The target is a DNA-binding NtrC family response regulator from the Rhizobium/Agrobacterium group.

Target sequence: MYQRTVLIVEDEFLIRIVLADTLANEGFDVVEAANVLEAVAVLGQRKIDAVITDIDMPGGLSGLDLAKMISTTHRDVPVIIASGGHRLQADELPGDAVFVPKPYGLEAIAAMVGEMTERGTSRIAG

Starting antibody Fv, numbered sequentially along each chain: VH: QITLKESGPTLVKPTQTLTLTCTVSGFRLSRASIHWIRQPPGKALEWLGVIIFFAGPNYNAAFMSRLTITKDNSKNQVVLTMNNMDPVDTATYYCARDVNIDTPLDYWGQGTLVTVSS VL: DIQMTQSPSSLSASVGDRVTITCKASQDIDSLLAWYQQKPGKAPKLLILDADLSRTGVPDRFSGSGYGTDFTFTISSLQPEDIATYFCQQYHDFPYTFGQGTKLEIK

Backbone model:
């Protein structure tokens, strides 16, 4: 059985743990990072099937910066960007990343990851 | 370039089933929800329903008994099926995109006029 | 269902005029309201989202404001190409619902 690995990038410890537990209960292997630099290190060491990142994190780099890097270096890795602040419009998202406003439903995030990482997902039409 | 295009019959007889296809380009259906909206001639827009990209369809209760929305990610198609058509269902039918959760409809198809008459 | 009541139903104004259209929701929708422009025979075009956020590429003369139940759409200086029907839409709850529209004409 293929187990999909999800990287959670979130500096808030309790939010990160609850999301990780939810995804693990849905059958995902979960890797955690507290900032962009940790996330980049993980992406260089492991095969990651999806990334969920908060926008605002300490360390000078944002989740949007991370998503831009992924869109060029790991093009097959879907990214979910979460924020409680400024809404991103579709043309502000790198690649085909998905923006989710906070607060988000944990079950909804798990369903999104399942859909975005499912084999046979359509290529961009056109 | 992001596009959506509605296709299907433009004339349907009363009691028949309408089937419309929304074909999309420039984005993935695994990343976007597709809504169906109609506009009777000279009247306000009516929301029919959505197929949420990570979940199933959600229908307006007023149409729920007659309405089915399905998708095929590999064909880039979303299909609207509406049973038991009546002349009051004459309208321009649109499909429209929602790429962010809880967002408005950023791209619309040009619409297709469906006339229901004998 | 959340009812969207829009006023006025039609409006005639001169080029350069400030135009204001209002939209009232039957219950609190926070800021989850959009404004669309629809020209005859065309699909609606999204101008404003989240009550006050202009879509990328929309001219600065278009703006929105409001929170809760009362919302306003403004064209600061009316241009000839702005002839259209304008309407609001809430996306707080399903079913999504639309205002009946405001038909804008140039004198």
């Amino acid at each position: 059985m293929y187990q999909r690995t999800v990287l959670i990038v979130e500096d808030e410890f309790l939010i990160r743990i609850v999301l990780a537990d939810t995804l693990a209960n849905e059958g995902f292997d979960v890797v955690e990072a507290a900032n962009v630099l940790e996330a980049v290190a993980v992406l260089g060491q492991r095969k990651i099937d999806a990334v969920i990142t908060d926008i605002d994190m300490p360390g000078g780099l944002s989740g949007l910066d991370l998503a831009k890097m992924i869109s060029t270096t790991h093009r097959d890795v879907p990214v979910i960007i979460a924020s409680g602040g400024h809404r991103l419009q579709a043309d502000e998202l790198p690649g085909d990343a998905v923006f989710v406003p906070k607060p988000y439903g944990l079950e909804a995030i798990a369903a999104m990851v399942g859909e975005m990482t499912e084999r046979g997902t359509s290529r961009i039409a056109g | 370039q992001i596009t959506l295009k509605e296709s299907g019959p433009t004339l349907v007889k009363p009691t028949q089933t309408l089937t419309l296809t929304c074909t999309v380009s420039g984005f993935r259906l695994s990343r976007a929800s597709i809504h169906w909206i109609r506009q009777p001639p000279g009247k306000a827009l009516e929301w029919l329903g959505v197929i949420i990209f990570f979940a199933g369809p959600n229908y307006n209760a007023a149409f729920m008994s007659r309405l089915t929305i399905t998708k095929d990610n590999s064909k880039n198609q979303v299909v609207l099926t509406m049973n038991n058509m009546d002349p009051v269902d004459t309208a321009t039918y649109y499909c429209a995109r929602d790429v962010n959760i809880d967002t408005p409809l950023d791209y619309w198809g040009q619409g297709t006029l469906v006339t229901v008459s004998s | 269902d959340i009812q969207m009541t829009q006023s006025p139903s039609s409006l005639s104004a001169s080029v350069g005029d400030r135009v204001t259209i209002t939209c009232k929701a039957s219950q609190d929708i926070d800021s989850l309201l959009a404004w669309y422009q629809q020209k005859p025979g065309k699909a609606p075009k999204l101008l404003i989202l989240d009550a006050d956020l202009s879509r990328t590429g929309v001219p600065d003369r278009f703006s929105g404001s409001g929170y809760g139940t009362d919302f306003t759409f403004t064209i600061s200086s009316l241009q000839p190409e702005d002839i259209a029907t304008y309407f609001c839409q809430q996306y707080h709850d399903f079913p999504y619902t639309f205002g009946q529209g405001t038909k804008l004409e140039i004198k």

All structures here are computed, and the effects on binding are predicted from them rather than measured.

The first design makes the swap H:R28→A, which is predicted to impair binding (H: and L: mark the antibody's heavy and light chains, and target residues have no prefix). In CDR-H1, this arginine forms a salt bridge with D96 and rests against R123 and I124. Alanine has neither the charge nor the reach, a likely reason for the drop, though the variant cannot be placed reliably. The starting Fv remains the template, the best design so far.

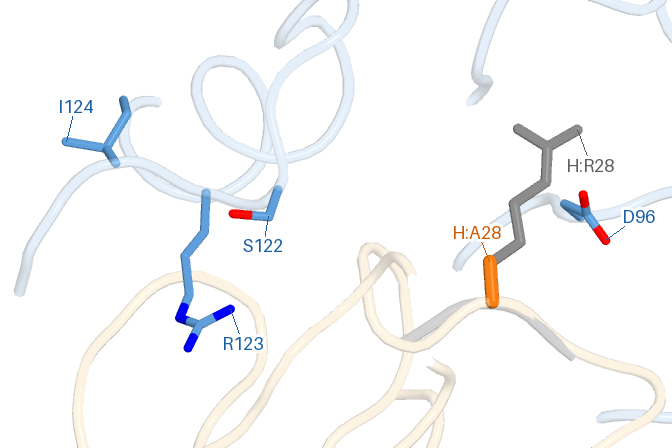
H:R28→A near D96, R123 and I124, with the old side chain gray, the new one orange and target residues blue. Only one of the repeated predictions is pictured each time, with dashes for its possible hydrogen bonds; the text goes by what most predictions agree on, which may be fewer bonds.

With H:R31→M/H:F53→Y, the modelled interaction gets weaker. In the template, H:R31 in CDR-H1 pairs with D96 and touches V98 and M116, while H:F53 in CDR-H2 lies on V98 and M112. Losing the charge or bringing a hydroxyl to a greasy patch could each be costly, but the pose is uncertain and the two effects cannot be separated.

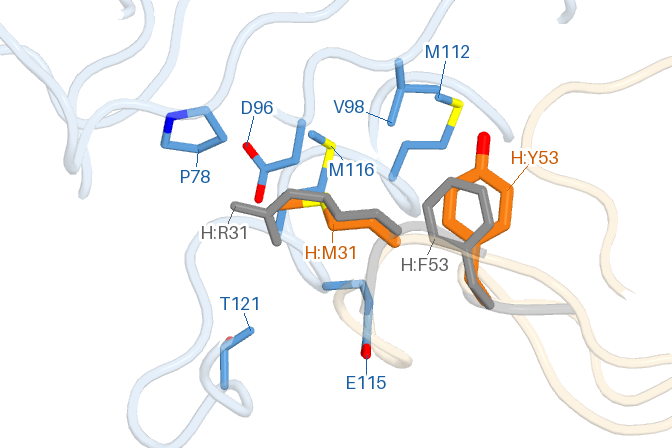
H:R31→M/H:F53→Y overlaid on the template's pose, near D96, V98, M112 and M116.

L:R55→T, in CDR-L2, is predicted to be harmful. The arginine only grazes Q89, and the threonine variant has no dependable pose, so the contacts do not explain the loss.

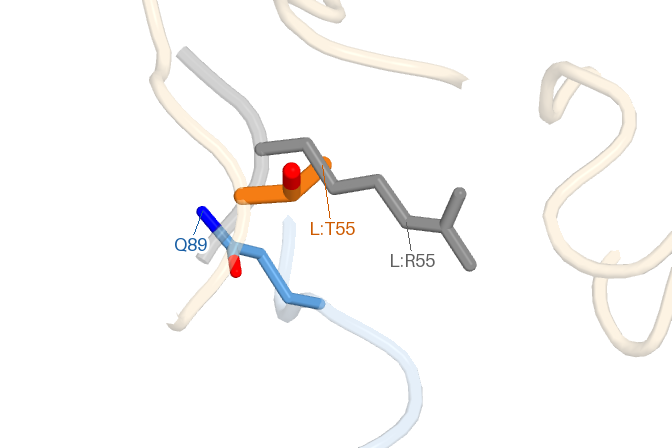
L:R55→T beside Q89.

H:F54→Y is predicted to improve binding greatly, and this design becomes the template. Both rings sit on the helical residues A108, A111 and M112, so tyrosine keeps the CDR-H2 packing while adding a hydroxyl. Elsewhere, H:F27 gains a backbone hydrogen bond with A125, and H:T103 meets R87. The hydroxyl has no evident partner, so the benefit may come from a subtle reseating of the loops.

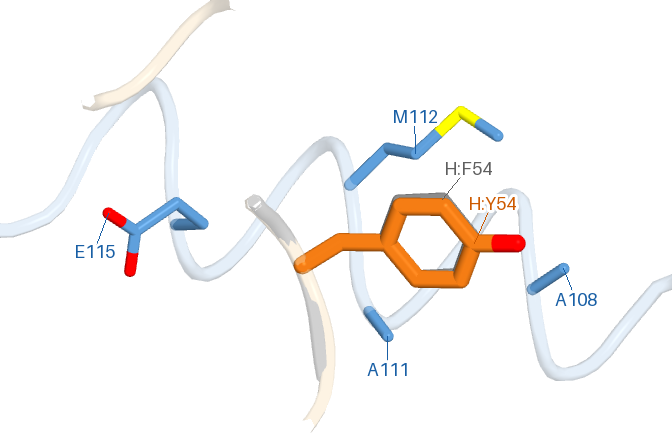
H:F54→Y against A108, A111, M112 and E115.

The design H:R28→K/H:F53→I is far inferior by the score. Lysine keeps the positive charge facing D96 but lacks arginine's broad hydrogen-bonding group. Isoleucine stays hydrophobic but offers V98 and M112 no flat ring. Without a trustworthy model of the complex, either swap could be responsible.

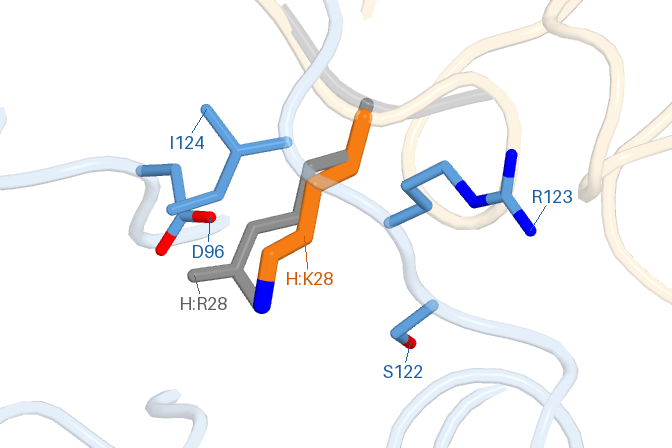
H:R28→K overlaid on the template's pose, near D96, R123 and I124.

H:R28→N/H:Y54→W is predicted to impair binding. Asparagine hydrogen-bonds to D96 but gives up the salt bridge and the contacts with R123 and I124, while tryptophan covers the same helical residues as tyrosine. The backbone bonds from H:G26 and H:F27 to A125 also go, as does the contact of H:S30 with E115. The visible losses cluster in CDR-H1, although the bulkier ring may contribute.

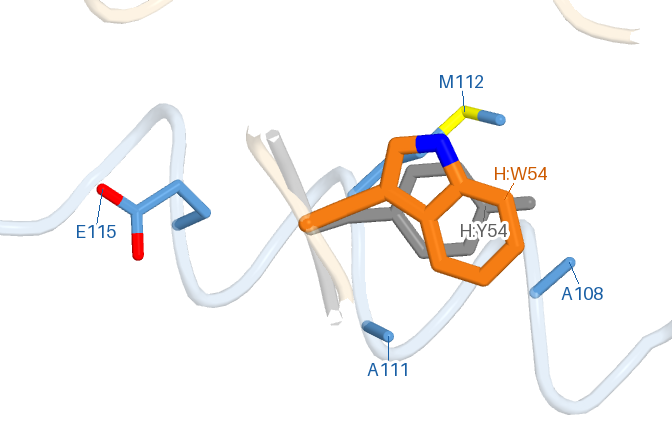
H:Y54→W against A108, A111, M112 and E115.

The modelled interaction gets much weaker with H:Y54→F/H:I101→P. Phenylalanine keeps the helix contacts but undoes the earlier favorable swap. In CDR-H3, H:I101 lies against V100 and M112 and hydrogen-bonds to R87 through its backbone, whereas proline, rigid and without an amide hydrogen, only skims F99, P101 and M112. H:D102 and H:T103 also let go of R87, which L:D52 and L:L53 pick up. Both swaps plausibly cost something.

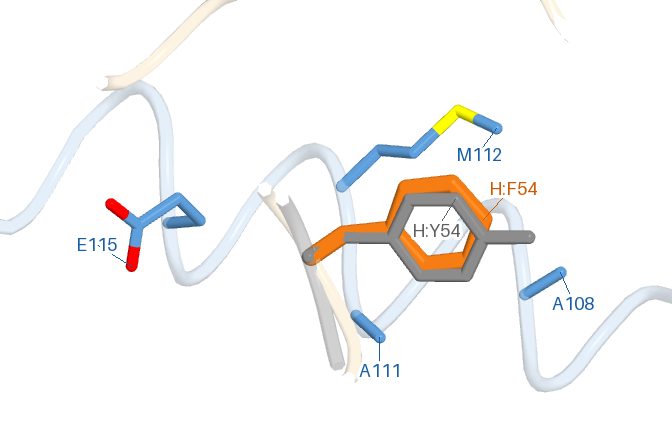
H:Y54→F against A108, A111, M112 and E115.

H:N100→G/L:L53→F is predicted to be helpful, and both swaps enter the template. Asparagine's hydrogen bond to the F99 backbone disappears, leaving glycine in faint contact with V98 and F99. In CDR-L2, phenylalanine settles against Q89, A90 and D91, where leucine hardly reached the target. The whole pose shifts: CDR-H1 leaves R123 and A125, H:R28 and H:R31 engage D76, and H:F53 reaches M116. Glycine's flexibility may let CDR-H3 fit the target's strand more closely, but this design alone cannot assign the credit.

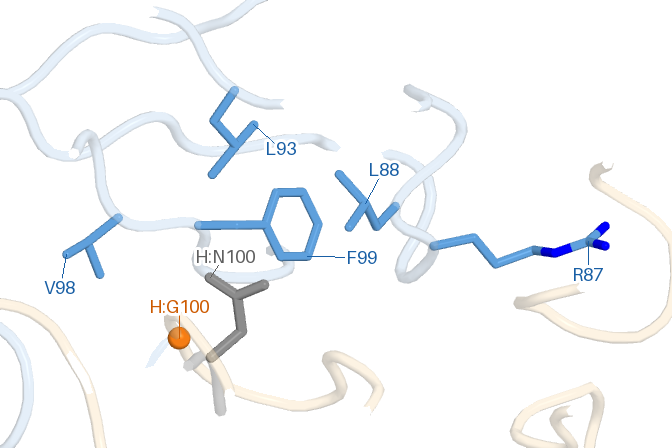
H:N100→G among R87, L88, L93, V98 and F99.

H:V99→I/H:I101→V is predicted to impair binding severely. Both positions keep their backbone hydrogen bonds with F99. The larger H:I99 adds contacts with A90 and L93, while the smaller H:V101 holds V100 and P101 but loses M112. Hydrogen bonds from H:R31 to D76 and from L:D50 to R87 are lost too. A loop pinned by its backbone may have little freedom to accommodate even a methyl group more or less.

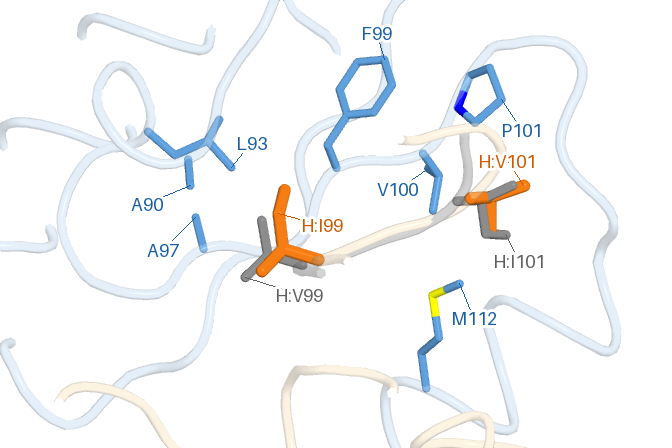
H:V99→I/H:I101→V near A90, L93, F99, V100, P101 and M112.

On its own, H:F53→I is far inferior by the score. The phenylalanine spans V98 on the strand and M112 and M116 on the helix, and the isoleucine variant finds no convincing pose. Hydrophobicity alone seems insufficient here, perhaps because methionines pack especially well against an aromatic face.

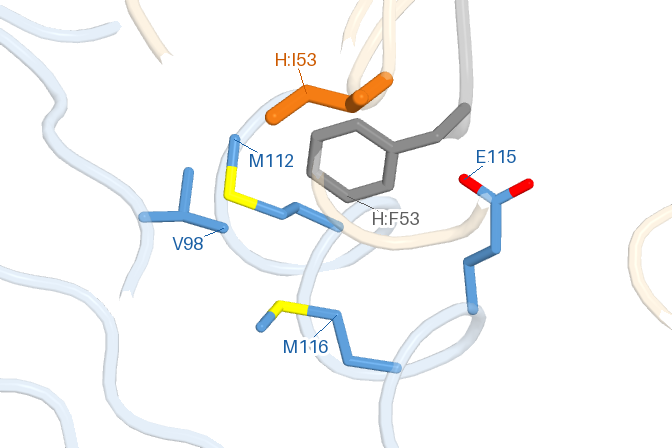
H:F53→I near V98, M112, E115 and M116.

With H:F27→P/H:R31→E, the modelled interaction becomes much weaker. Position H:27 scarcely contacts D96 as either residue, though proline could distort the loop. Glutamate at H:31 still touches M116, but it replaces a salt bridge to D96 with a nearby negative charge, and H:R28 loses its pairing with D76. Repulsion is the likeliest explanation, although the swaps are not tested apart.

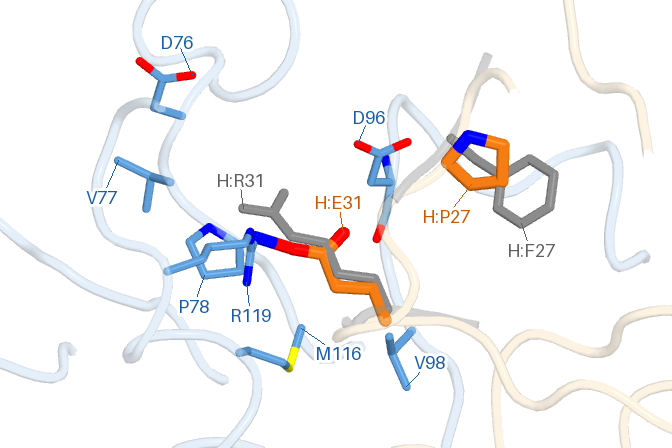
H:F27→P/H:R31→E near D76, P78, D96 and M116.

H:P104→S is predicted to be harmful. This CDR-H3 proline merely brushes L88, and serine makes no lasting contact. However, H:V99 loses its backbone bond to F99, both CDR-H1 arginines release D76, and H:D106 ends up near the like-charged D91. New packing on V98 and A90 apparently does not compensate. The proline probably matters by holding the loop in shape.

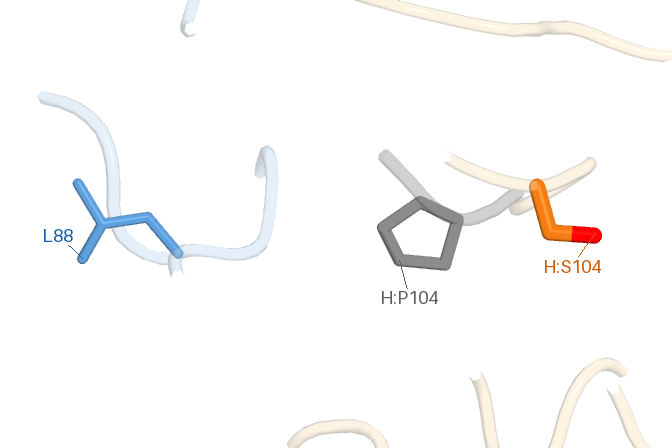
H:P104→S beside L88.

The design with H:R31→S is superior by the score and takes over as the template. Arginine had a salt bridge with D96, a hydrogen bond to the D76 backbone and contacts with P78 and M116. Serine simply rests against D96, and the H:R28 salt bridge to D76 goes as well, so the contacts do not account for the gain. Possibly a small, neutral polar residue is easier to accommodate here than a long, flexible one.

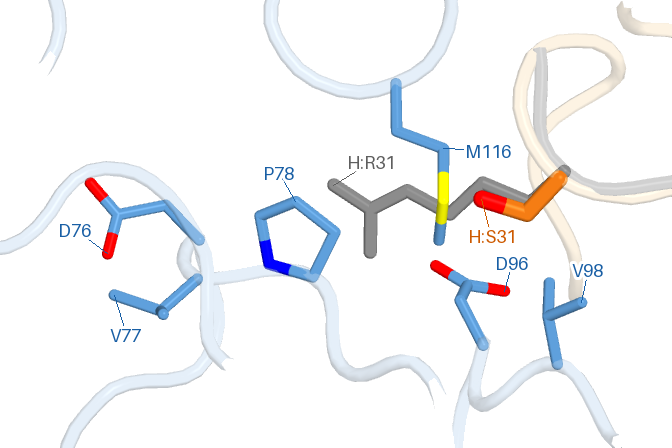
H:R31→S near D76, P78, D96 and M116.

H:F53→R is predicted to be very harmful. In the template the ring touches V98, M112, E115 and M116. Arginine could in principle pair with E115, but no reliable pose emerges. Burying a charge among valine and methionines probably costs more than such a pairing could return.

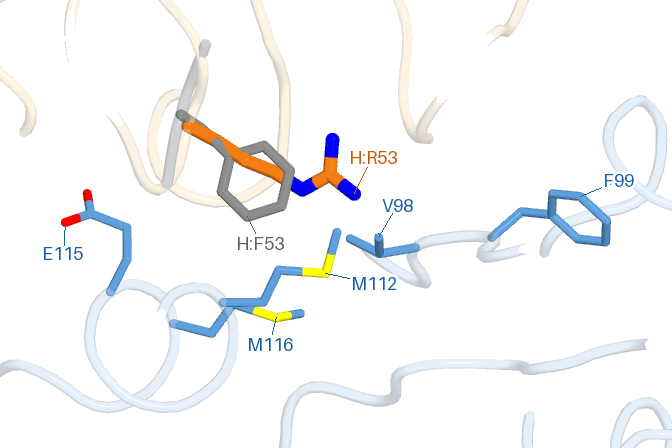
H:F53→R overlaid on the template's pose, near V98, M112, E115 and M116.

L:F53→L is predicted to be harmless but no help, so the template keeps phenylalanine. The ring now lies on L88, whereas leucine only just reaches R87. This indifference suggests that H:N100→G supplied most of the gain when the two positions changed together, although the background has since changed at H:31.

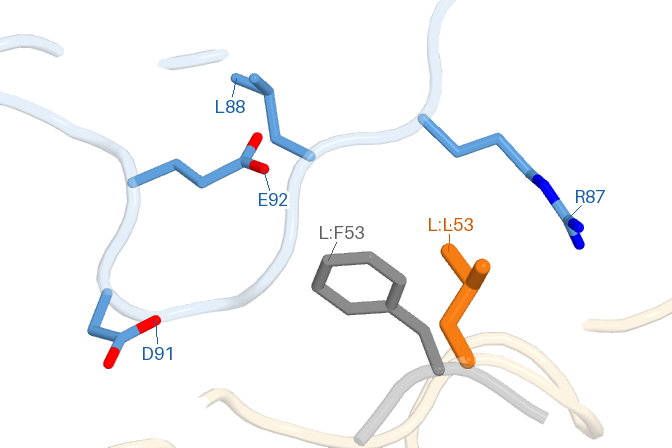
L:F53→L near R87, L88, D91 and E92.

L:D52→L leaves predicted binding about the same, and the swap is not carried forward. The aspartate's salt bridge with R87 vanishes, and leucine finds no consistent partner. L:D50 also loses its salt bridge to R87, and L:T56 a hydrogen bond to D91. These polar links to a target loop may be worth little because water competes for them.

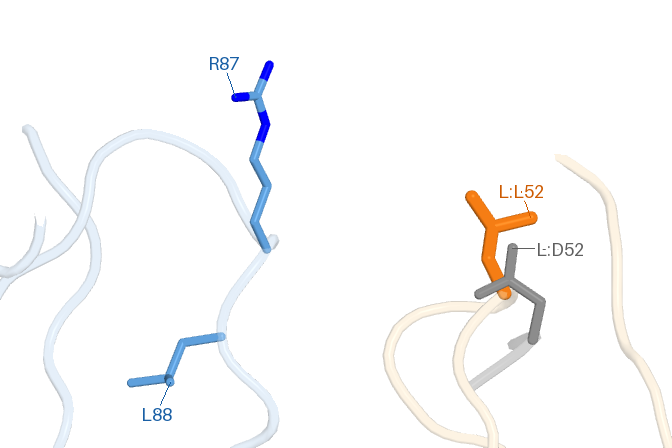
L:D52→L near R87 and L88.

The best design overall carries H:R31→S/H:F54→Y/H:N100→G/L:L53→F and is predicted to bind far better than the starting Fv.

Final sequence: VH: QITLKESGPTLVKPTQTLTLTCTVSGFRLSSASIHWIRQPPGKALEWLGVIIFYAGPNYNAAFMSRLTITKDNSKNQVVLTMNNMDPVDTATYYCARDVGIDTPLDYWGQGTLVTVSS VL: DIQMTQSPSSLSASVGDRVTITCKASQDIDSLLAWYQQKPGKAPKLLILDADFSRTGVPDRFSGSGYGTDFTFTISSLQPEDIATYFCQQYHDFPYTFGQGTKLEIK

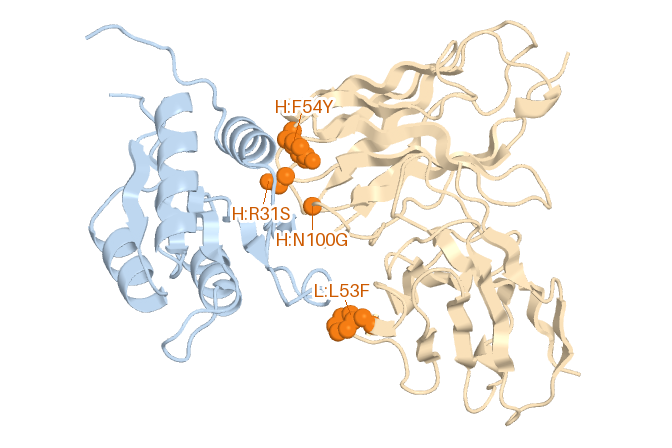
The final complex, with the target pale blue, the antibody pale orange and the side chains that differ from the start as orange spheres.

For this target, the predictions favor a binder that covers the hydrophobic surface formed by the V98–P101 strand and the A108–M116 helix. That means phenylalanine at H:53, over V98, M112 and M116, and tyrosine at H:54, over A108, A111 and M112. Beside them, the framework residues H:K71 and H:N73 make polar contacts with E115, though no swap tests their value.

In CDR-H3, the favored arrangement has H:V99 and H:I101 bonded backbone to backbone with F99, with the isoleucine reaching M112. Glycine between them and proline at H:104 appear to support that shape. In CDR-H1, the models prefer arginine at H:28 to pair with D96, and a small serine at H:31. CDR-L2 is more forgiving at L:52 and L:53, although L:R55 is best kept.

The predictions argue against isoleucine or arginine at H:53, trimming H:R28 and swapping H:P104 for serine. With less certainty, because the swaps come in pairs, they also disfavor an acidic residue at H:31 beside D96, proline at H:101, and resizing the side chains at H:99 and H:101.